# Interface mutations in a minibinder against a DUF4440 protein

The target is a DUF4440 domain-containing protein from Alphaproteobacteria: MANDAHADPLHAALQRFAEAWARGDIEVLTELLSSTYTHNDATGAHLSRDGWLSYAAKRTGRRTQITFCDVEIRLFDDMAVVTGFNDISGGGILNAEDSRDLSIAFTQVWRRGNGRWLREAFQATPVQDLTYA

The starting design is a 72-residue minibinder: QLRPRTRYSKDKIKAAVAKETGSDDIIDIVVWIFFFDKDDPDGRLVTATVTYETSKGLKTVTFIAPRDALAR

Folding the sequences together gives this model.
């Protein structure tokens, strides 16, 4: 098979994650995270799996737009590196009272185990909108 | 070589979703995920997965589009 983009379970996992994040569906987010998950957010906070899930739960009820752009997947057997950009509107990774827009460049590591892909690590770098350029 | 960051237009994405689905019941675009095909060295096409809000809840559509048709 020369091309199998439609059958790629990792594409489906990324879609599930984005939809769950936008809806505040903590149960689905929990299912998609490795037990050893670590998350470095755009402010430099280093979060454990449960720390990140607690943050996500505090955002339940907020309206969040999620845009994953220029997403590239590199597969290495049961590991994958996912890169791209995310423009977050109306409730980034800050506390529930902060609704600032945020742009990030991300790197994610995913690991396949027990027949499913789980996110193992996430790293964000804040991206400044270049109004002068 | 490195690809420049693509900036996308929500209005163009909404129009593309309306065309793809035939729907006039699109309140907002909530999520989009655009994948480059690793076998497309020119990066002309994306596989677009878009979640949009309707009066009856969220719906998702996947389609292939020229990147330029969705970009600012």
């Amino acid at each position: 098979m020369a091309n199998d983009a439609h059958a790629d379970p990792l594409h489906a996992a990324l879609q599930r994650f984005a939809e769950a994040w936008a809806r505040g569906d903590i149960e689905v987010l929990t299912e998609l995270l490795s037990s050893t998950y670590t998350h470095n957010d755009a402010t430099g906070a280093h979060l454990s799996r449960d720390g990140w899930l607690s943050y996500a739960a505090k955002r339940t009820g907020r309206r969040t737009q999620i845009t994953f752009c220029d997403v590239e997947i590199r597969l290495f057997d049961d590991m994958a590196v996912v890169t791209g950009f995310n423009d977050i509107s109306g409730g980034g990774i800050l506390n529930a009272e902060d609704s600032r827009d945020l742009s990030i460049a991300f790197t994610q590591v995913w690991r396949r185990g027990n027949g499913r892909w789980l996110r193992e690590a996430f790293q964000a770098t804040p991206v400044q909108d270049l109004t002068y350029a | 070589q490195l690809r420049p960051r693509t900036r996308y237009s929500k209005d163009k994405i909404k129009a593309a979703v309306a065309k793809e689905t035939g729907s006039d019941d699109i309140i907002d675009i909530v999520v989009w995920i655009f994948f480059f095909d690793k076998d497309d060295p020119d990066g002309r096409l994306v596989t677009a997965t878009v979640t949009y809000e309707t009066s009856k809840g969220l719906k998702t559509v996947t389609f292939i589009a020229p990147r330029d048709a969705l970009a600012r």

The site centres on a target strand running from Q65 to I73 and a neighbouring helix spanning H11 to R23. Binder strand 1 pairs with the target strand through backbone hydrogen bonds, strands 2 and 3 meet the helix, and the N-terminal loop reaches target F85 and D87.

All structures and binding outcomes here come from computation, not measurement. Each candidate mutates the best binder so far, called the incumbent, and is compared with it. Residues belong to the binder unless assigned to the target.

## Flanking charges and loops

The first candidate carries E53D in strand 2, where E53 forms a salt bridge with target R63. It ranks about level with the starting design, which remains the incumbent. The shorter D53 has no stable partner, while D28 gains a hydrogen bond to target Q65. The salt bridge appears replaceable.

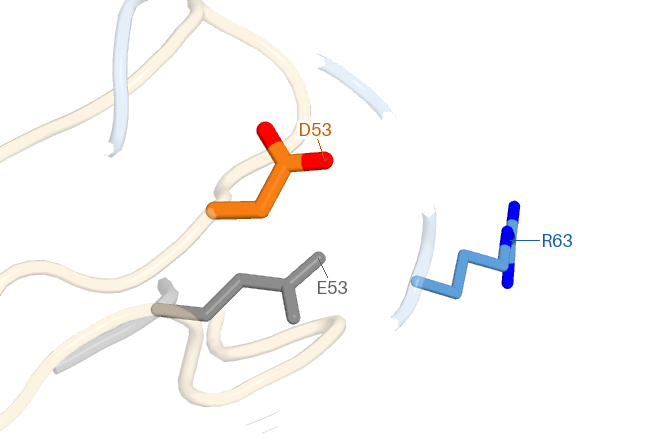
E53D is shown near target R63, with the old side chain gray, the new one orange and the target blue. Each close-up shows one of several predicted models, with close polar atoms joined by dashes; a bond that most other predictions lack is treated as absent in the text.

R5M+D39M alters two loop residues: R5 lies against target F85 and pairs with the charge of target D87, whereas D39 has no steady contact. The ranking hardly moves, and neither mutation is kept. M5 rests against target F85, D87 and S103, and R3 loses its salt bridge to target E72. Methionine's packing may offset the missing charge pairs.

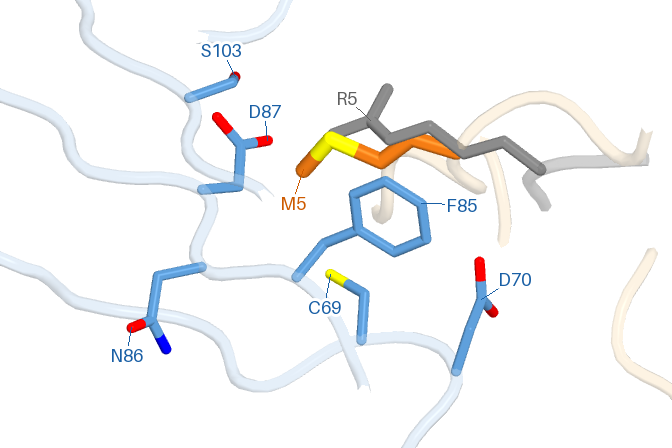
R5M is shown with target F85, D87 and S103.

F36D replaces a loop residue that covers target D70 and E72 and shares a backbone hydrogen bond with target V71. Predicted binding is essentially unchanged, so the incumbent stays. D36 sits near the like charge of target D70, and the R3 salt bridge and Y8's hydrogen bond to target D70 disappear. New contacts may compensate: R67 pairs with target D70, and F34 meets target C69.

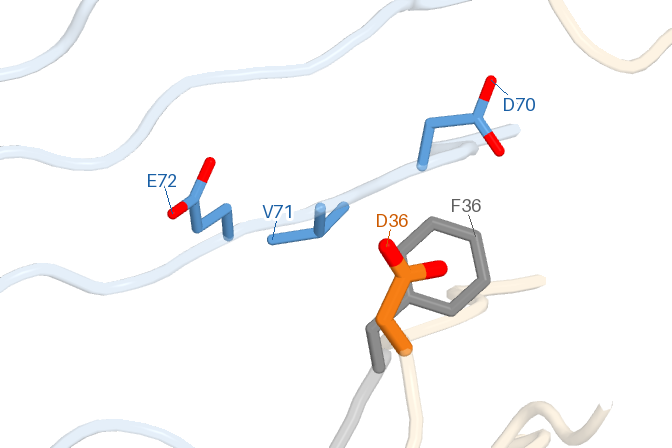
F36D is shown beside target D70, V71 and E72.

R5E+T51R reverses the charge facing target D87 and enlarges a strand 2 residue that only grazes target E19. This candidate ranks worse and is dropped. It has no reliably predicted placement on the target. Repulsion between E5 and target D87 is plausible, but T51R could also contribute.

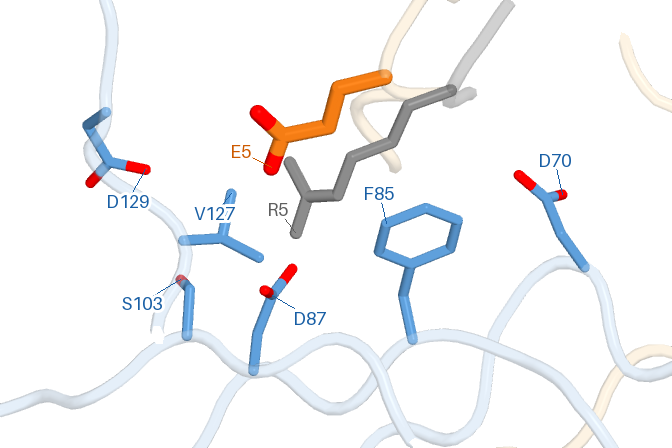
R5E, overlaid on the incumbent's pose, is shown near target F85, D87 and S103.

## The paired strands

V31I adds a carbon to a strand 1 side chain that contacts A18 and A22 of the target helix. The two designs rank about equally, and V31 is retained. I31 also reaches target E19 and I66, but I33 loses target A18 and L58 loses target R23, suggesting that packing is merely redistributed.

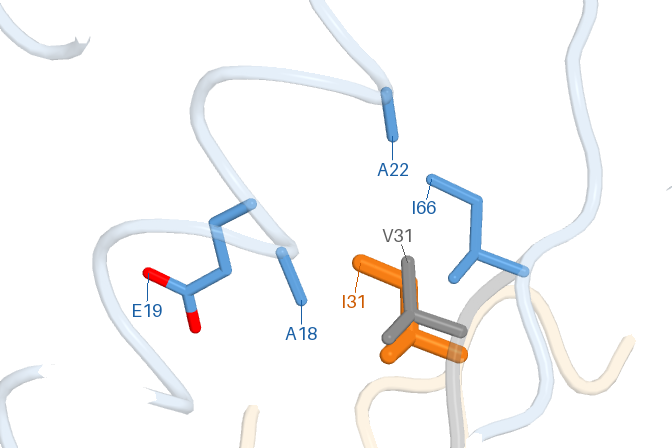
V31I is shown among target A18, E19, A22 and I66.

W32P changes a strand 1 residue that lies over target Q65 and T67 and hydrogen-bonds to the target backbone at I66 and F68. The result is a better predicted binder and becomes the incumbent. P32 keeps the contact with target T67 and the bond to target F68 but, lacking an amide hydrogen, gives up the bond to target I66. V31, F34 and T51 gain packing against target F68, T67 and E19, respectively, while R3, Y8 and F35 lose contacts. Proline may restrain the strand in a shape that seats its neighbours well.

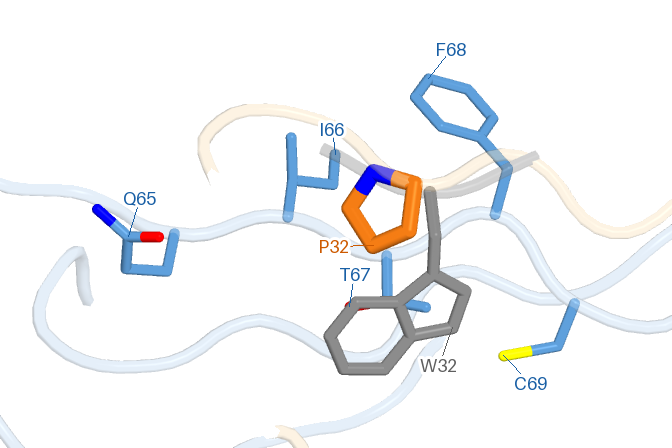
W32P is shown along target residues Q65 to C69.

In I29G+F34D, the original I29 only brushes target Q65, while F34 leans on target T67 and bonds to the target backbone at F68, D70 and V71. The pair ranks far worse and is discarded. No dependable pose emerges. An acid near target D70 may disrupt the strand pairing, and glycine may loosen the strand.

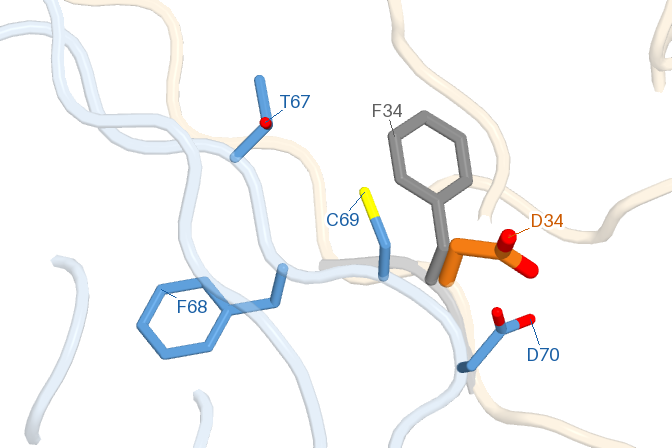
F34D is shown with target T67, F68, C69 and D70.

P32A+F34K replaces two residues that touch target T67 and take part in the backbone pairing. It is a poorer predicted binder than the incumbent, which stands. A32 restores the backbone bond to target I66, and K34 meets target C69. Neither covers target T67, however, and position 34 loses its bond to target D70. These losses, or the removal of proline's restraint, could be responsible.

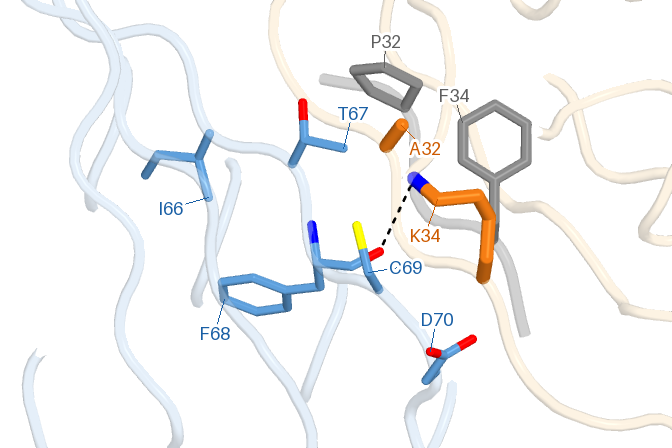
P32A and F34K are shown along target residues I66 to D70.

## Between the target strand and helix

I33M+T49I involves I33, nestled among target Q15, F68 and V71, and T49 of strand 2, which also touches target Q15. The candidate ranks worse and is set aside. The binder adopts a different pose, with M33 against target C69 and I49 against target A18, E19 and A22. Either mutation might drive this shift.

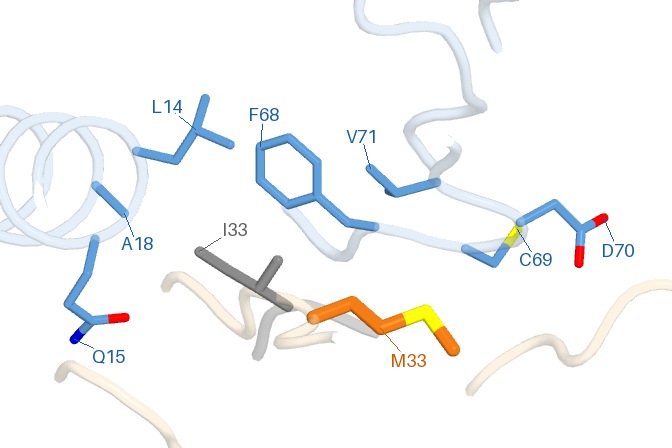
I33M is shown with target Q15, F68, C69 and V71.

P32Y+I33T exchanges the proline on target T67 and the isoleucine among target Q15, F68 and V71. The ranking worsens, leaving the incumbent in place. Y32 touches target T67 and bonds to the target backbone at I66 and F68, but T33 retains only target F68. A smaller, polar residue probably fills this largely hydrophobic space poorly, although losing proline may also matter.

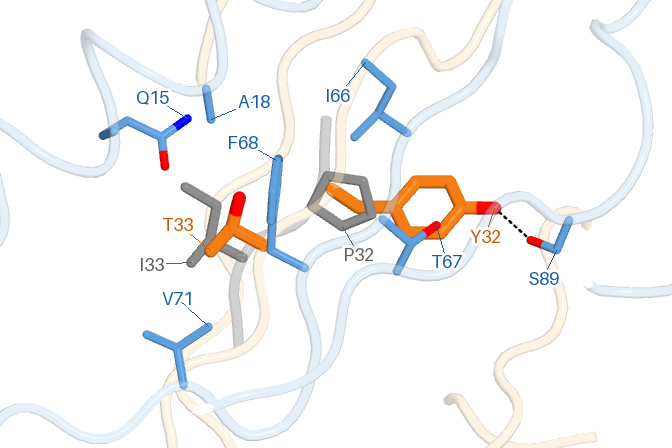
P32Y and I33T are shown near target Q15, I66, T67, F68 and V71.

I33G, made alone, removes the side chain between target Q15, F68 and V71. This gives a poorer predicted binder, and I33 stays. G33 makes only glancing contact with target F68. New hydrogen bonds from V31 to target Q15 and from T49 to target H11 apparently cannot make up for the lost packing or the more flexible backbone.

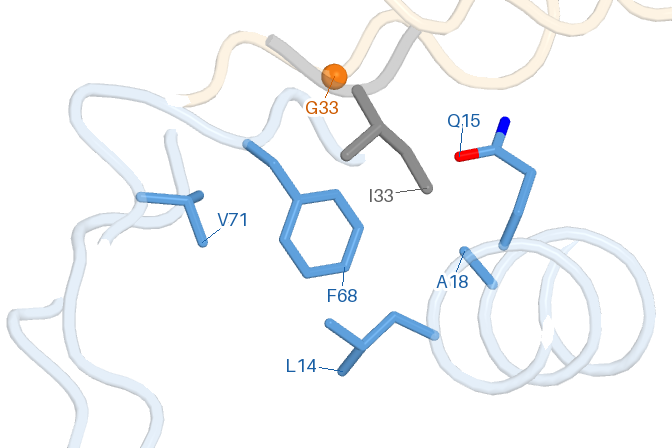
I33G is shown among target L14, Q15, A18, F68 and V71.

## Loops along the target strand

Y8G strips the ring from an N-terminal loop residue that rests on target C69. It ranks worse and is not carried forward. G8 only skims target T67, C69 and D87, although R3 regains its salt bridge and F34 reaches target C69. The tyrosine probably supplies useful packing or steadies the loop.

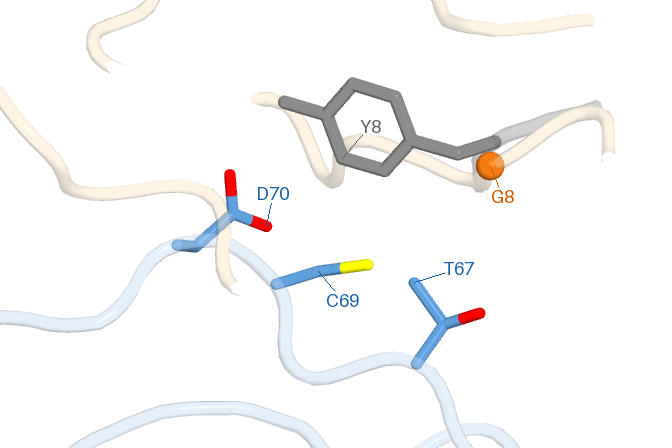
Y8G is shown beside target T67, C69 and D70.

F36L+T60V changes the loop residue over target D70 and E72, along with a strand 3 threonine that hydrogen-bonds to target E19. The combination ranks better, and both mutations enter the incumbent. L36 preserves the phenylalanine's contacts, including the backbone bond to target V71. V60 settles against target Q15 and Y8 reaches target T67, while T51 loses a hydrogen bond to target E19. A closer nonpolar fit may explain the gain, but neither mutation can be credited alone.

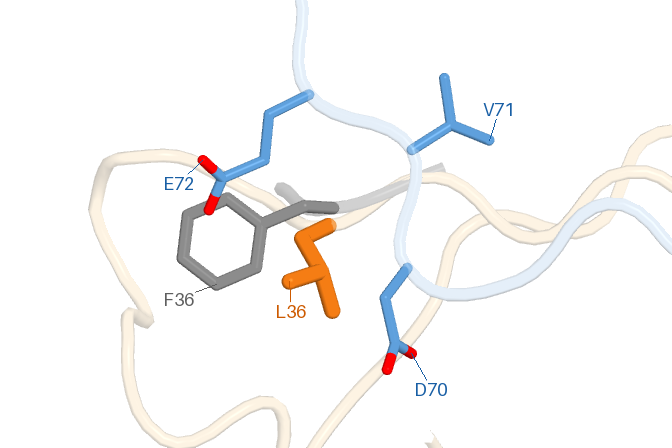
F36L is shown with target D70, V71 and E72.

## The binder sheet and target helix

R3Y+I33F replaces the arginine that now pairs with target E72 and the isoleucine that touches target Q15, A18, F68 and V71. A far poorer predicted binder results, and the incumbent holds. Y3 finds no lasting contact, F33 keeps the isoleucine's partners and adds target L14, and V60 leaves target Q15. The R3 salt bridge has been lost before without evident cost, which hints at crowding by F33 but does not isolate it.

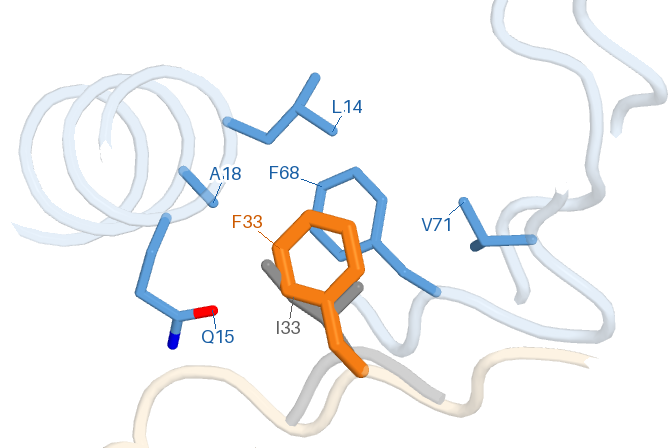
I33F is shown among target L14, Q15, A18, F68 and V71.

V31W puts tryptophan where valine contacts target A18, A22 and F68. It ranks far worse and is rejected. W31 additionally reaches target W21 and I66, but I33 loses its packing against target A18, as does T51 against target E19. Since isoleucine was tolerated here earlier, the much larger ring probably props its neighbours away from the helix.

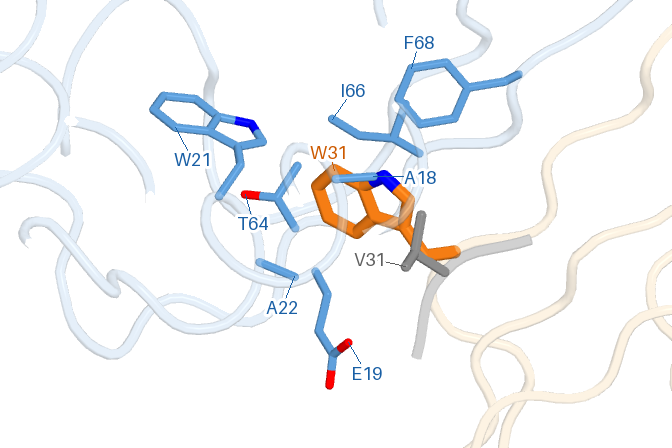
V31W is shown with target A18, W21, A22, I66 and F68.

T49Q lengthens a strand 2 side chain that sits against target Q15. The candidate ranks better and takes over as incumbent. Q49 lies along target H11 and Q15, hydrogen-bonding to the backbone of the former and also to the latter. V31 gains contacts with target Q15 and I66, and I33 with target L14, while T6 releases target D70 and Y8 releases target T67. Glutamine's reach and amide group seem to suit this polar part of the helix.

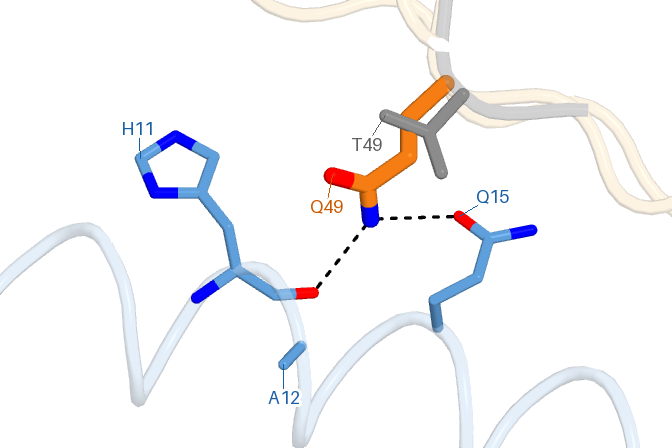
T49Q is shown beside target H11, A12 and Q15.

F34M+T51R replaces the ring on target T67 and a threonine that now hydrogen-bonds to target Q15 and E19. The pair is a far poorer predicted binder and is not kept. M34 maintains the backbone pairing but leaves target T67, while R51 forms a salt bridge with target E19 and loses target Q15. L2, V31 and I33 also lose packing against target L130, I66 and L14, respectively. These losses may outweigh the salt bridge and the contacts gained by R5 and T6, though each mutation's share is unknown.

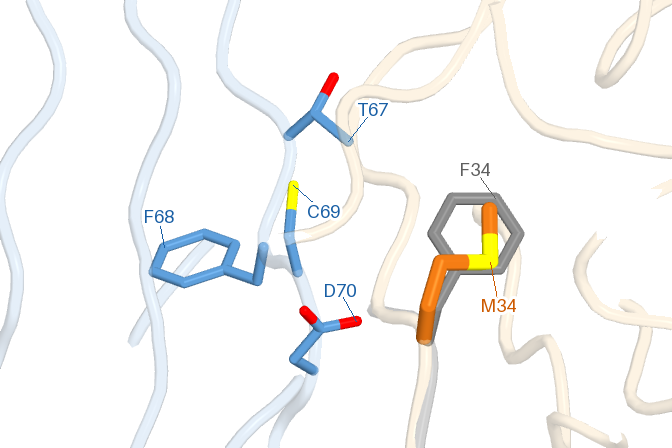
F34M is shown along target residues T67 to D70.

## The complete interface

The best design carries W32P+F36L+T49Q+T60V: QLRPRTRYSKDKIKAAVAKETGSDDIIDIVVPIFFLDKDDPDGRLVTAQVTYETSKGLKVVTFIAPRDALAR

It ranks far better than the starting design, and its interface is predicted with confidence.

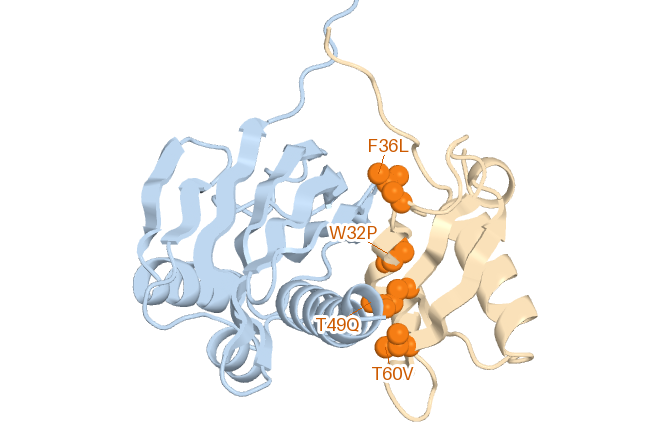
The final complex is shown with the target pale blue, the binder pale orange and the mutated side chains as orange spheres.

The predictions favor a binder whose residues 32, 34 and 36 pair with the target backbone between F68 and V71. Proline is preferred at 32. Phenylalanine is the safest choice at 34, although its replacements all come with a second mutation. Moderately sized hydrophobic residues suit the space between the target strand and helix: valine or isoleucine at 31 and isoleucine at 33. F35 also packs there but is untested.

Around this core, the predictions favor glutamine at 49 to reach target H11 and Q15, tyrosine at 8 against target C69, and leucine at 36 together with valine at 60. The outer salt bridges appear more negotiable. The predictions argue against tryptophan at 31 and glycine at 8 or 33 and, less certainly because the evidence comes from paired mutations, against phenylalanine at 33, arginine at 51 and acids at 5 or 34.